Mutations in a minibinder against a zinc finger CHCC-type domain-containing protein

Target, zinc finger CHCC-type domain-containing protein: MSSPSAAAVTPIPANAQNRYEVTLSDLPLSCPMPGMALWNSHPKVYLPIVDDGGESTCPYCGAHYVLRD

Starting binder: GPESKWARFHRVEAESQRKVKNGEEPDLEELAEALFLAQKEAAGSKMSRENAVDAAEDEALDVLGDPELAKEVAEHMEEVLDRN

In silico complex, binder last:
Amino acid sequence: MSSPSAAAVTPIPANAQNRYEVTLSDLPLSCPMPGMALWNSHPKVYLPIVDDGGESTCPYCGAHYVLRD
Amino acid sequence: GPESKWARFHRVEAESQRKVKNGEEPDLEELAEALFLAQKEAAGSKMSRENAVDAAEDEALDVLGDPELAKEVAEHMEEVLDRN
């Protein structure tokens, strides 16, 4: 994984898996989630996964979250 | 062409970090605006005010390394949210 150039910022590829299953206990859902690796350089954002119908994708790293009961 | 919200945040982050390293005052309002745009990109009209303020403070602490400055960024985020 290489640093983006100063002239452009490209999306950071998804980690080892592009899809994460989360539960109600993970709400409010943030990307990165608590305990994820410190090398995620995008700004911490909260994803409105319930309002999105139980699935949400981070616009910065492309991680796809699915809410499972 | 239009600047992506990711590129804008990254530029503002780098400028803010450079200013802190050099003993200069970072533009806390601009950082709060960049963080607002990042959260709006992720949540759109479903953005939670409390979450947006919390995320701004957390991210500002990572960017600036100074809890008092991070708290100021959170206050600026509240102002941005009030006018948007």
């Amino acid at each position: 994984m290489s640093s983006p150039s100063a002239a452009a910022v490209t999306p950071i590829p998804a980690n080892a898996q592009n899809r994460y299953e989360v539960t109600l206990s993970d709400l409010p859902l943030s990307c990165p989630m608590p305990g994820m690796a410190l090398w995620n350089s995008h700004p911490k954002v909260y994803l409105p996964i319930v309002d999105d119908g139980g699935e949400s994708t981070c616009p910065y790293c492309g991680a796809h979250y699915v809410l499972r009961d | 062409g239009p600047e992506s919200k990711w590129a804008r945040f990254h530029r503002v982050e780098a400028e803010s970090q450079r200013k802190v390293k050099n003993g200069e005052e970072p533009d806390l309002e601009e950082l709060a605006e960049a963080l607002f745009l990042a959260q709006k990109e992720a949540a759109g009209s479903k953005m939670s005010r409390e979450n947006a303020v919390d995320a701004a403070e957390d991210e500002a602490l990572d960017v600036l390394g100074d809890p008092e400055l991070a708290k100021e960024v959170a206050e600026h985020m509240e102002e941005v949210l009030d006018r948007n």

All structures here were modeled, and every effect on binding is a prediction that has not been tested experimentally.

1. A7M replaced an alanine in the binder's first helix that had no consistent contact with the target. The predicted stability of the complex stayed about the same, so the starting design remained the running best. The longer methionine found no lasting partner either, which probably explains the result.

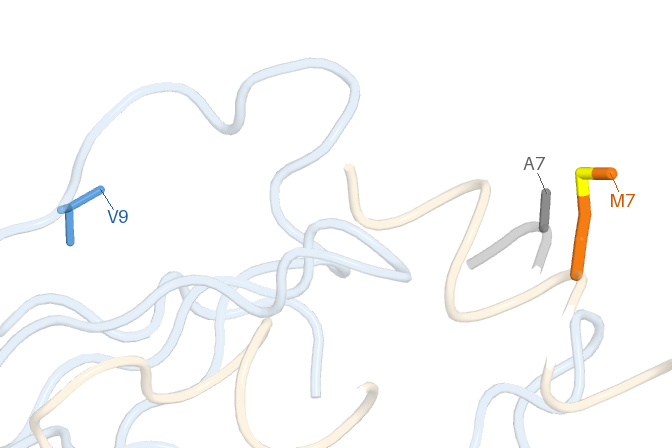
Binder mutation A7M near target V9, with the old side chain in gray, the new one in orange and the target in blue. Here and below, any dashes link polar atoms that lie close in one sampled model; the discussion ignores those that don't recur across predictions.

2. W6I+H10I changed two residues in helix 1, where W6 rested against target Y60 and H10 had no regular partner. The pair was predicted to be roughly neutral. I6 touched target H42, P43 and Y60, while I10 stayed unengaged, suggesting that an aliphatic side chain could stand in for the ring at position 6.

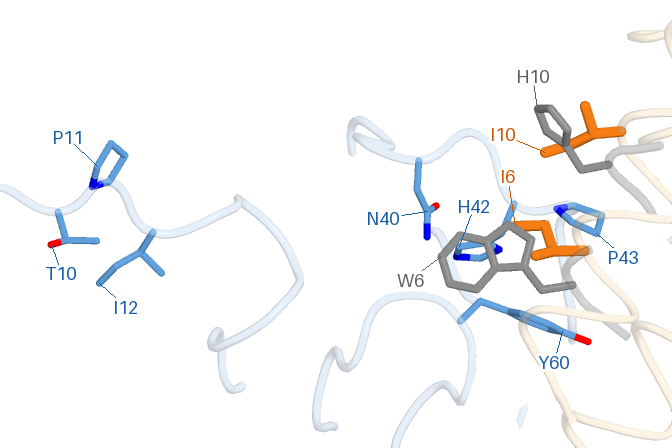
Binder mutations W6I+H10I, with target residues including H42, P43 and Y60.

3. H10Y+N51H altered the unengaged H10 along with N51, which lay against target Y46 from helix 3. Little change in stability was predicted. Y10 contacted target S41 and hydrogen-bonded to it and to the H42 backbone, while H51 touched target P28 and Y46. The added bonds may only have repaid the cost of taking polar groups out of water.

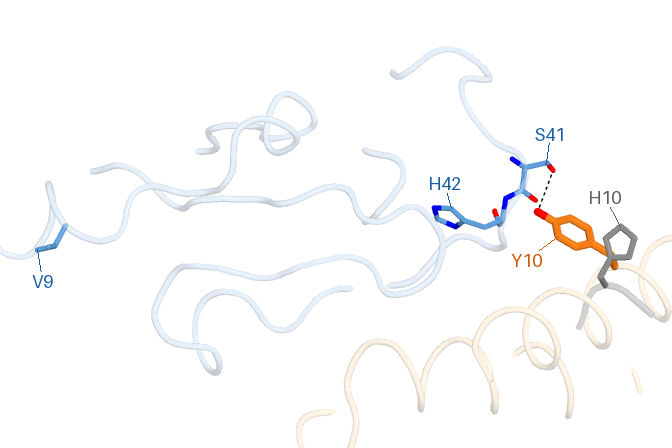
Binder mutation H10Y, with target V9, S41 and H42.

4. N51V put a hydrophobic side chain in place of the asparagine beside target Y46. The complex was predicted to be about as stable as before. Valine kept that contact, and binder W6 also reached target P43. The amide at position 51 appeared dispensable.

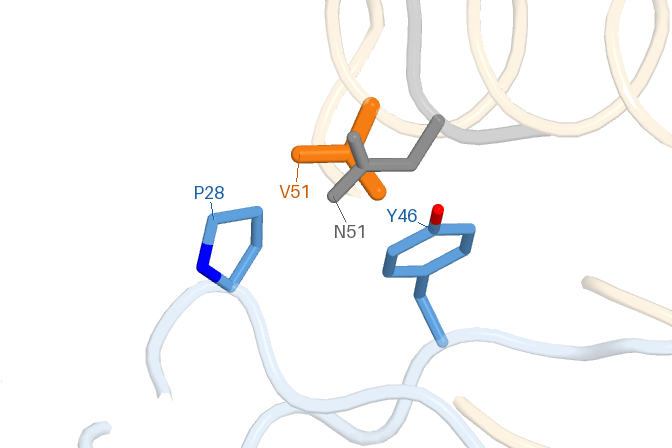
Binder mutation N51V, with target P28 and Y46.

5. Q39D changed a helix 2 glutamine that lay against target V45 and Y46 and hydrogen-bonded to the Y46 backbone. It was predicted to destabilize the complex. The model gave no reliable placement for the variant. Aspartate is shorter, charged and lacks a side-chain donor, so it probably could not reproduce the glutamine's bond.

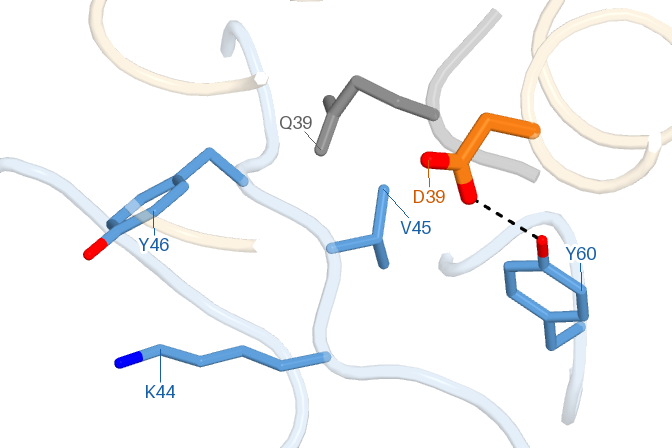
Binder mutation Q39D, with target K44, V45, Y46 and Y60.

6. K46I+E59R replaced two charged residues. K46, in a binder loop, touched target P48 and D51, hydrogen-bonded to the D51 backbone and formed a salt bridge with D52. E59, in helix 3, touched target P43 and hydrogen-bonded to the K44 backbone. Strong destabilization was predicted, with no dependable binding geometry. Isoleucine cannot form a salt bridge, and arginine may have repelled target K44, but their effects could not be separated.

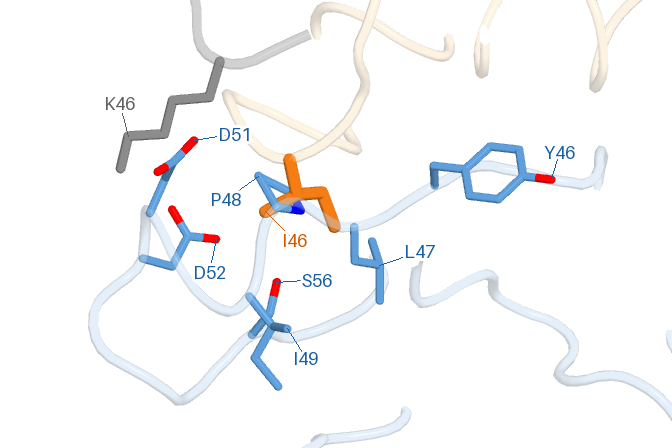
Binder mutation K46I, overlaid on the earlier design's pose, with target residues including P48, D51 and D52.

7. A42G+K46H changed the same lysine and a helix 2 alanine that sat against target V45 and P59. Together they were predicted to destabilize the complex, and the new contacts were uncertain. Glycine removes a packing methyl and tends to loosen helices, while histidine is shorter than lysine and mostly uncharged. Either could have contributed.

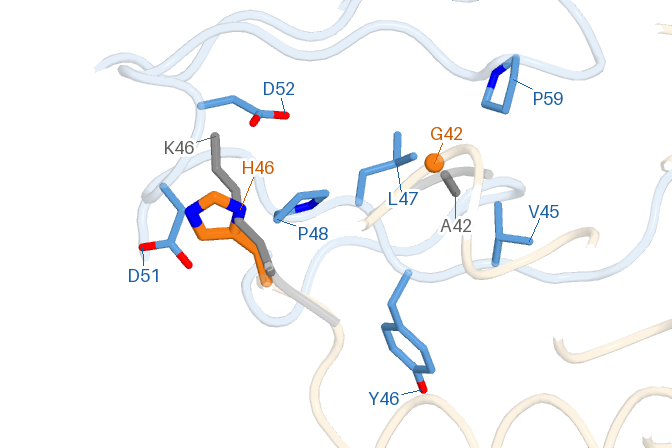
Binder mutations A42G+K46H, overlaid on the earlier design's pose, with target residues including V45, P48, D51, D52 and P59.

8. E59N exchanged the glutamate that met target P43 and the K44 backbone for a shorter, neutral amide. This was predicted to stabilize the complex, and the variant became the running best. N59 kept both interactions and added packing against target K44, while binder H10 gained a hydrogen bond to the target S41 backbone. Asparagine may have fitted this stretch of main chain more closely.

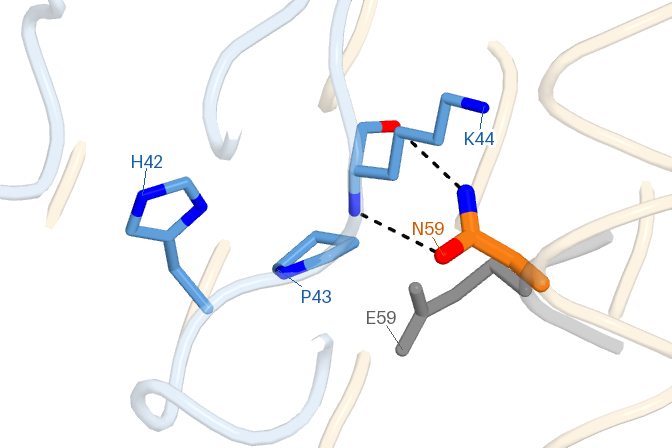
Binder mutation E59N, with target H42, P43 and K44.

9. Q39V, made with N59 now in place, removed the glutamine that engaged target V45 and Y46. The predicted result was a much less stable complex. Valine only grazed target V45 and made no bond to the Y46 backbone, the likely cause. Binder H10 also lost its bond to target S41, although W6 picked up target N40.

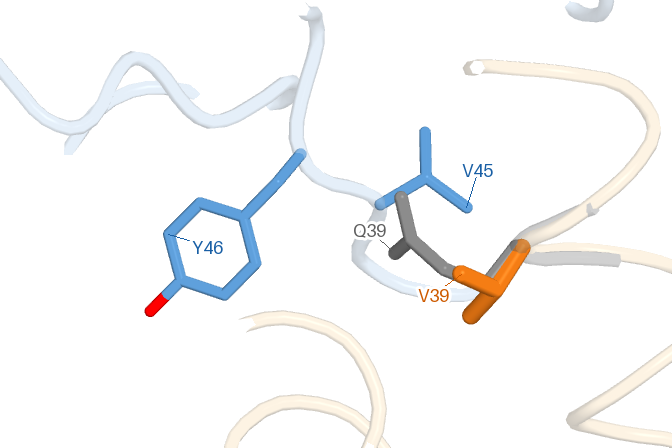
Binder mutation Q39V, with target V45 and Y46.

10. N59I replaced the asparagine that touched target P43 and K44 and bonded to the K44 backbone. It was predicted to destabilize the complex severely, and the binder could not be placed with confidence. A bulky, branched side chain with no polar group was probably a poor match for that backbone.

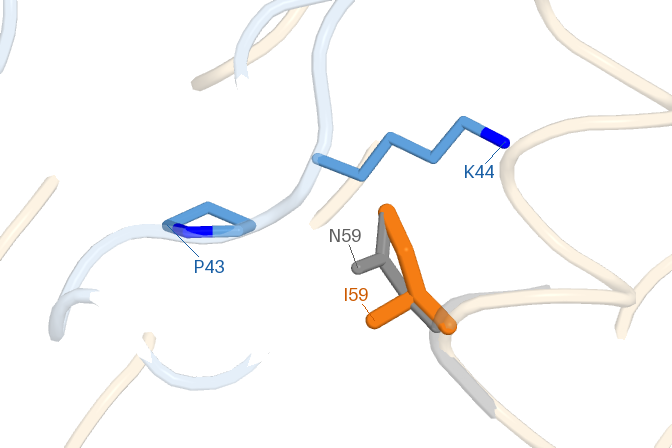
Binder mutation N59I, overlaid on the earlier design's pose, with target P43 and K44.

11. N59V put a smaller branched residue at the same site beside target P43 and K44. Destabilization was predicted, though less than with isoleucine. Valine still touched both residues but lost the hydrogen bond, suggesting that packing alone could not replace it.

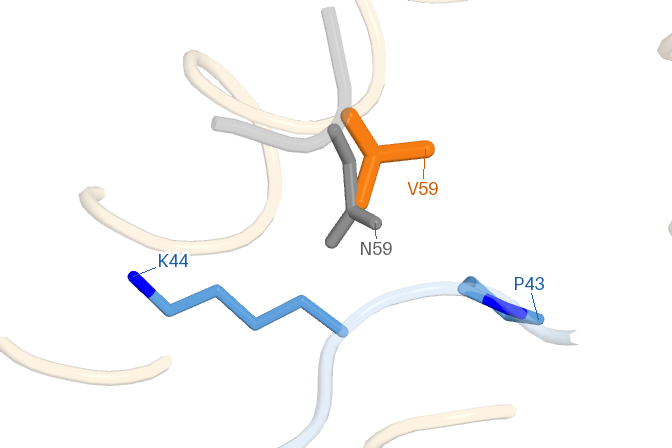
Binder mutation N59V, with target P43 and K44.

12. Q39I substituted isoleucine for the glutamine bonded to the target Y46 backbone. The complex was predicted to be strongly destabilized. I39 merely brushed target K44 and V45, and binder H10, E41 and A43 lost their respective contacts with target S41, P59 and P48. The glutamine may therefore have helped seat the whole helix.

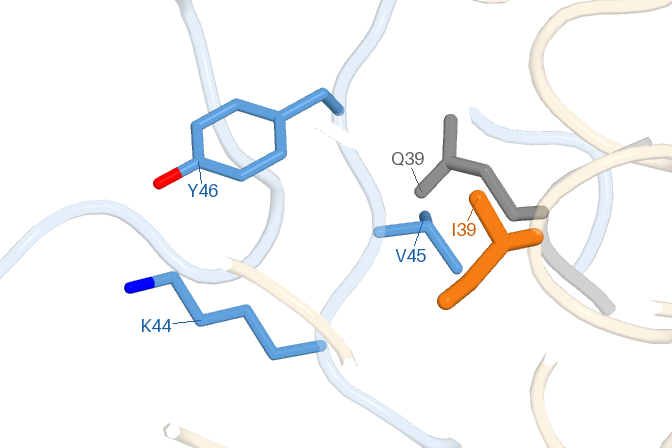
Binder mutation Q39I, with target K44, V45 and Y46.

13. Q39Y introduced an aromatic ring where glutamine met target V45 and Y46. A large loss of stability was predicted, and no trustworthy arrangement emerged. Tyrosine can form hydrogen bonds, but its rigid ring probably could not put the hydroxyl where the amide had been.

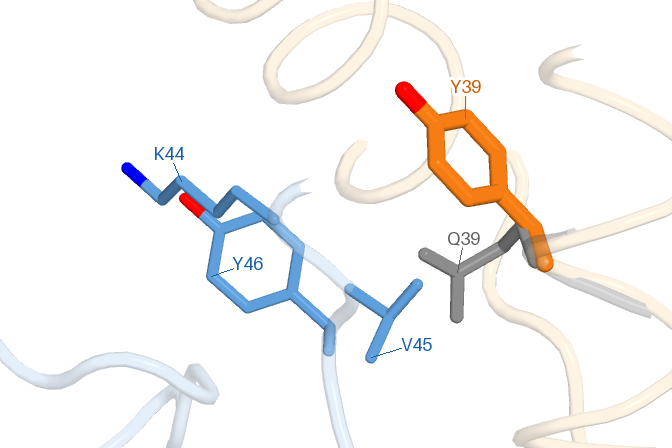
Binder mutation Q39Y, with target K44, V45 and Y46.

14. K46M swapped the lysine that contacted target P48, D51 and D52 for an uncharged chain of similar shape. It was predicted to destabilize the complex. Methionine preserved the packing against target P48 and D51, and binder W6 gained target N40, but the salt bridge and backbone hydrogen bond disappeared. This suggested that the lysine's charged tip mattered beside these acidic residues.

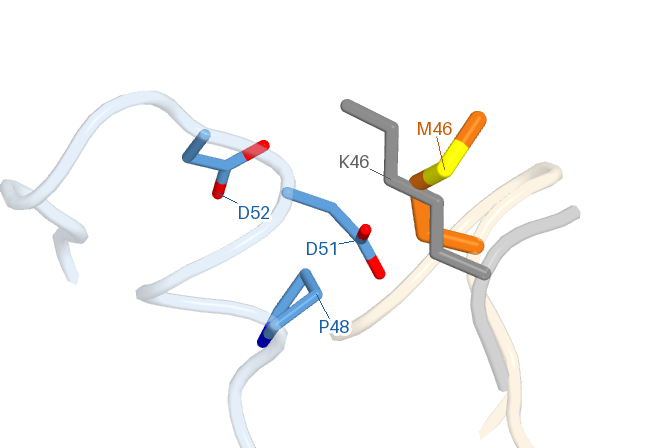
Binder mutation K46M, with target P48, D51 and D52.

15. K5P+N51H changed a helix 1 lysine that only skimmed target Y60, together with the asparagine against target Y46. The pair was predicted to stabilize the complex, and both joined N59 in the running best. P5 remained marginal to the interface, while H51 touched target P28 and Y46. Binder A38 gained contact with target P43, E41 hydrogen-bonded to target Y60, and H10 lost its bond to target S41. A small shift in seating may have helped, though this variant alone could not assign the credit.

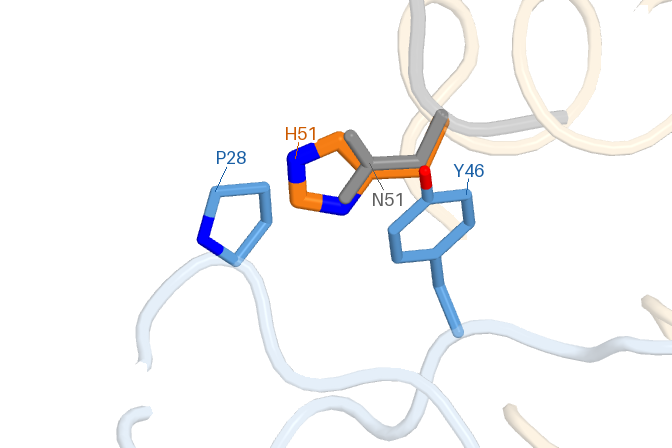
Binder mutation N51H, with target P28 and Y46.

16. H51N reverted the histidine lying against target P28 and Y46 while retaining P5. Predicted stability hardly moved, and the running best kept H51. Asparagine touched only target Y46, so the P28 contact seemed to add little. That pointed to K5P as the source of the preceding gain, although proline's own contacts did not explain it.

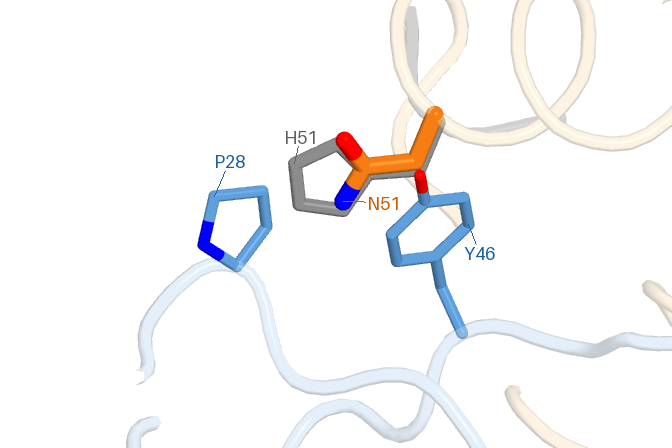
Binder mutation H51N, with target P28 and Y46.

17. W6L replaced a tryptophan that by then touched target H42, P43 and Y60 and hydrogen-bonded to the S41 backbone. A more stable complex was predicted, and L6 was carried into the running best. Leucine kept target H42 and Y60, binder H10 settled against target S41 and bonded to its backbone, and A38 lost target P43. The smaller side chain may have made room for H10, a residue absent from the earlier variant carrying I6.

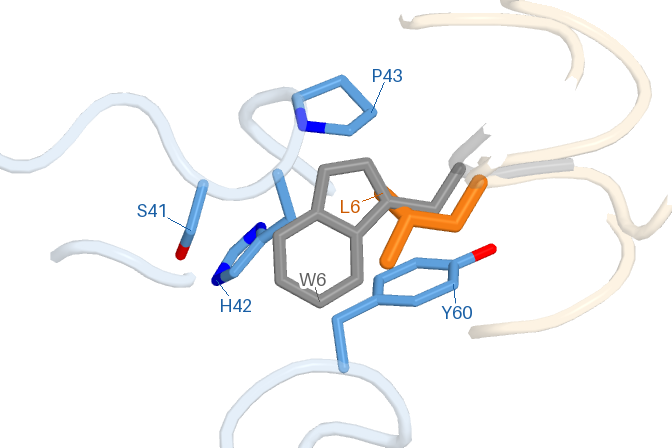
Binder mutation W6L, with target S41, H42, P43 and Y60.

18. F9W+Q39I enlarged the helix 1 ring resting on target P43 and replaced the glutamine at target V45 and Y46. The combination was predicted to destabilize the complex greatly. W9 still met target P43, while I39 touched target V45 and bonded through its own backbone to target Y60. The bond to target Y46 was gone, and nearby contacts shifted, with binder E41 losing target Y60 and A42 losing target V45. Q39I was the likelier cause, given its effect alone in variant 12.

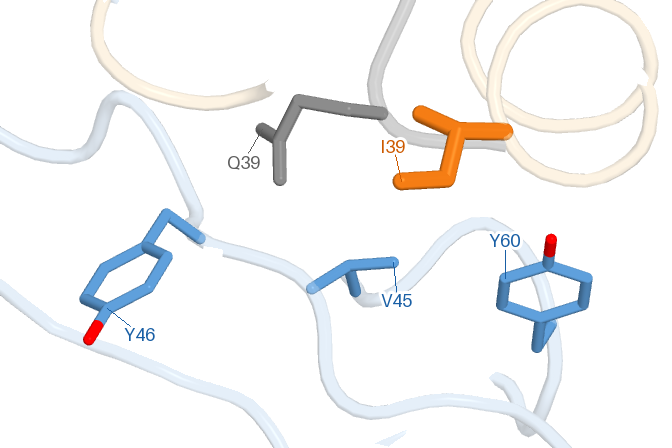
Binder mutation Q39I, with target V45, Y46 and Y60.

19. L35K placed a charge in helix 2, where leucine made only glancing contact with target P43. The prediction was a sharply destabilized complex with no well-defined binding mode. So light a contact did not explain the effect. Lysine may have disturbed the binder's own helix packing or been repelled by target K44.

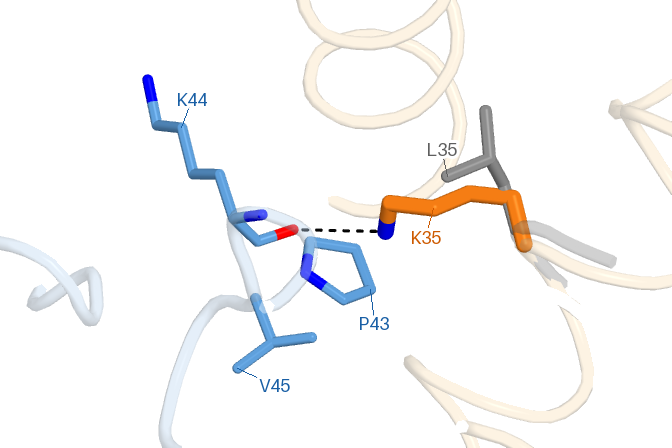
Binder mutation L35K, with target P43, K44 and V45.

The best design overall was variant 17, carrying K5P+W6L+N51H+E59N, and it was predicted to form a far more stable complex than the starting binder.

Final binder: GPESPLARFHRVEAESQRKVKNGEEPDLEELAEALFLAQKEAAGSKMSREHAVDAAEDNALDVLGDPELAKEVAEHMEEVLDRN

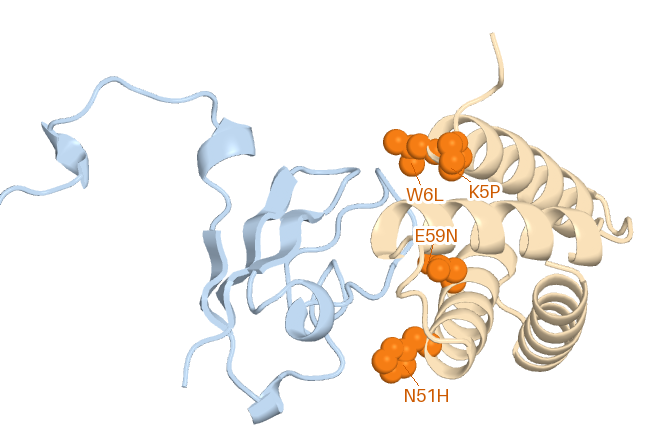
The final complex, with the target in pale blue, the binder in pale orange and the side chains of K5P+W6L+N51H+E59N as orange spheres.

The predictions favored a binder that hydrogen-bonded to the backbone of the target's loop at K44 and Y46, using asparagine at binder position 59 and glutamine at 39. Every variant that replaced Q39 was predicted to be less stable. At 59, asparagine was preferred to glutamate, and branched hydrophobic residues were disfavored. Lysine was the preferred residue at binder position 46, where it could lie along target P48 and offer a positive tip to D51 and D52.

Around these polar anchors, the models favored leucine at binder position 6 against target H42 and Y60. The best design also kept F9 against target P43, the small A42 and A43 against target V45, P59 and P48, and D58 paired with target K44, though none of these was tested alone. Binder position 51 accepted asparagine, histidine or valine, and proline at 5 seemed to help indirectly. The predictions argued against trading the amides at 39 or 59 for hydrophobic bulk, putting aspartate at 39, removing the charge at 46, or replacing L35 with lysine.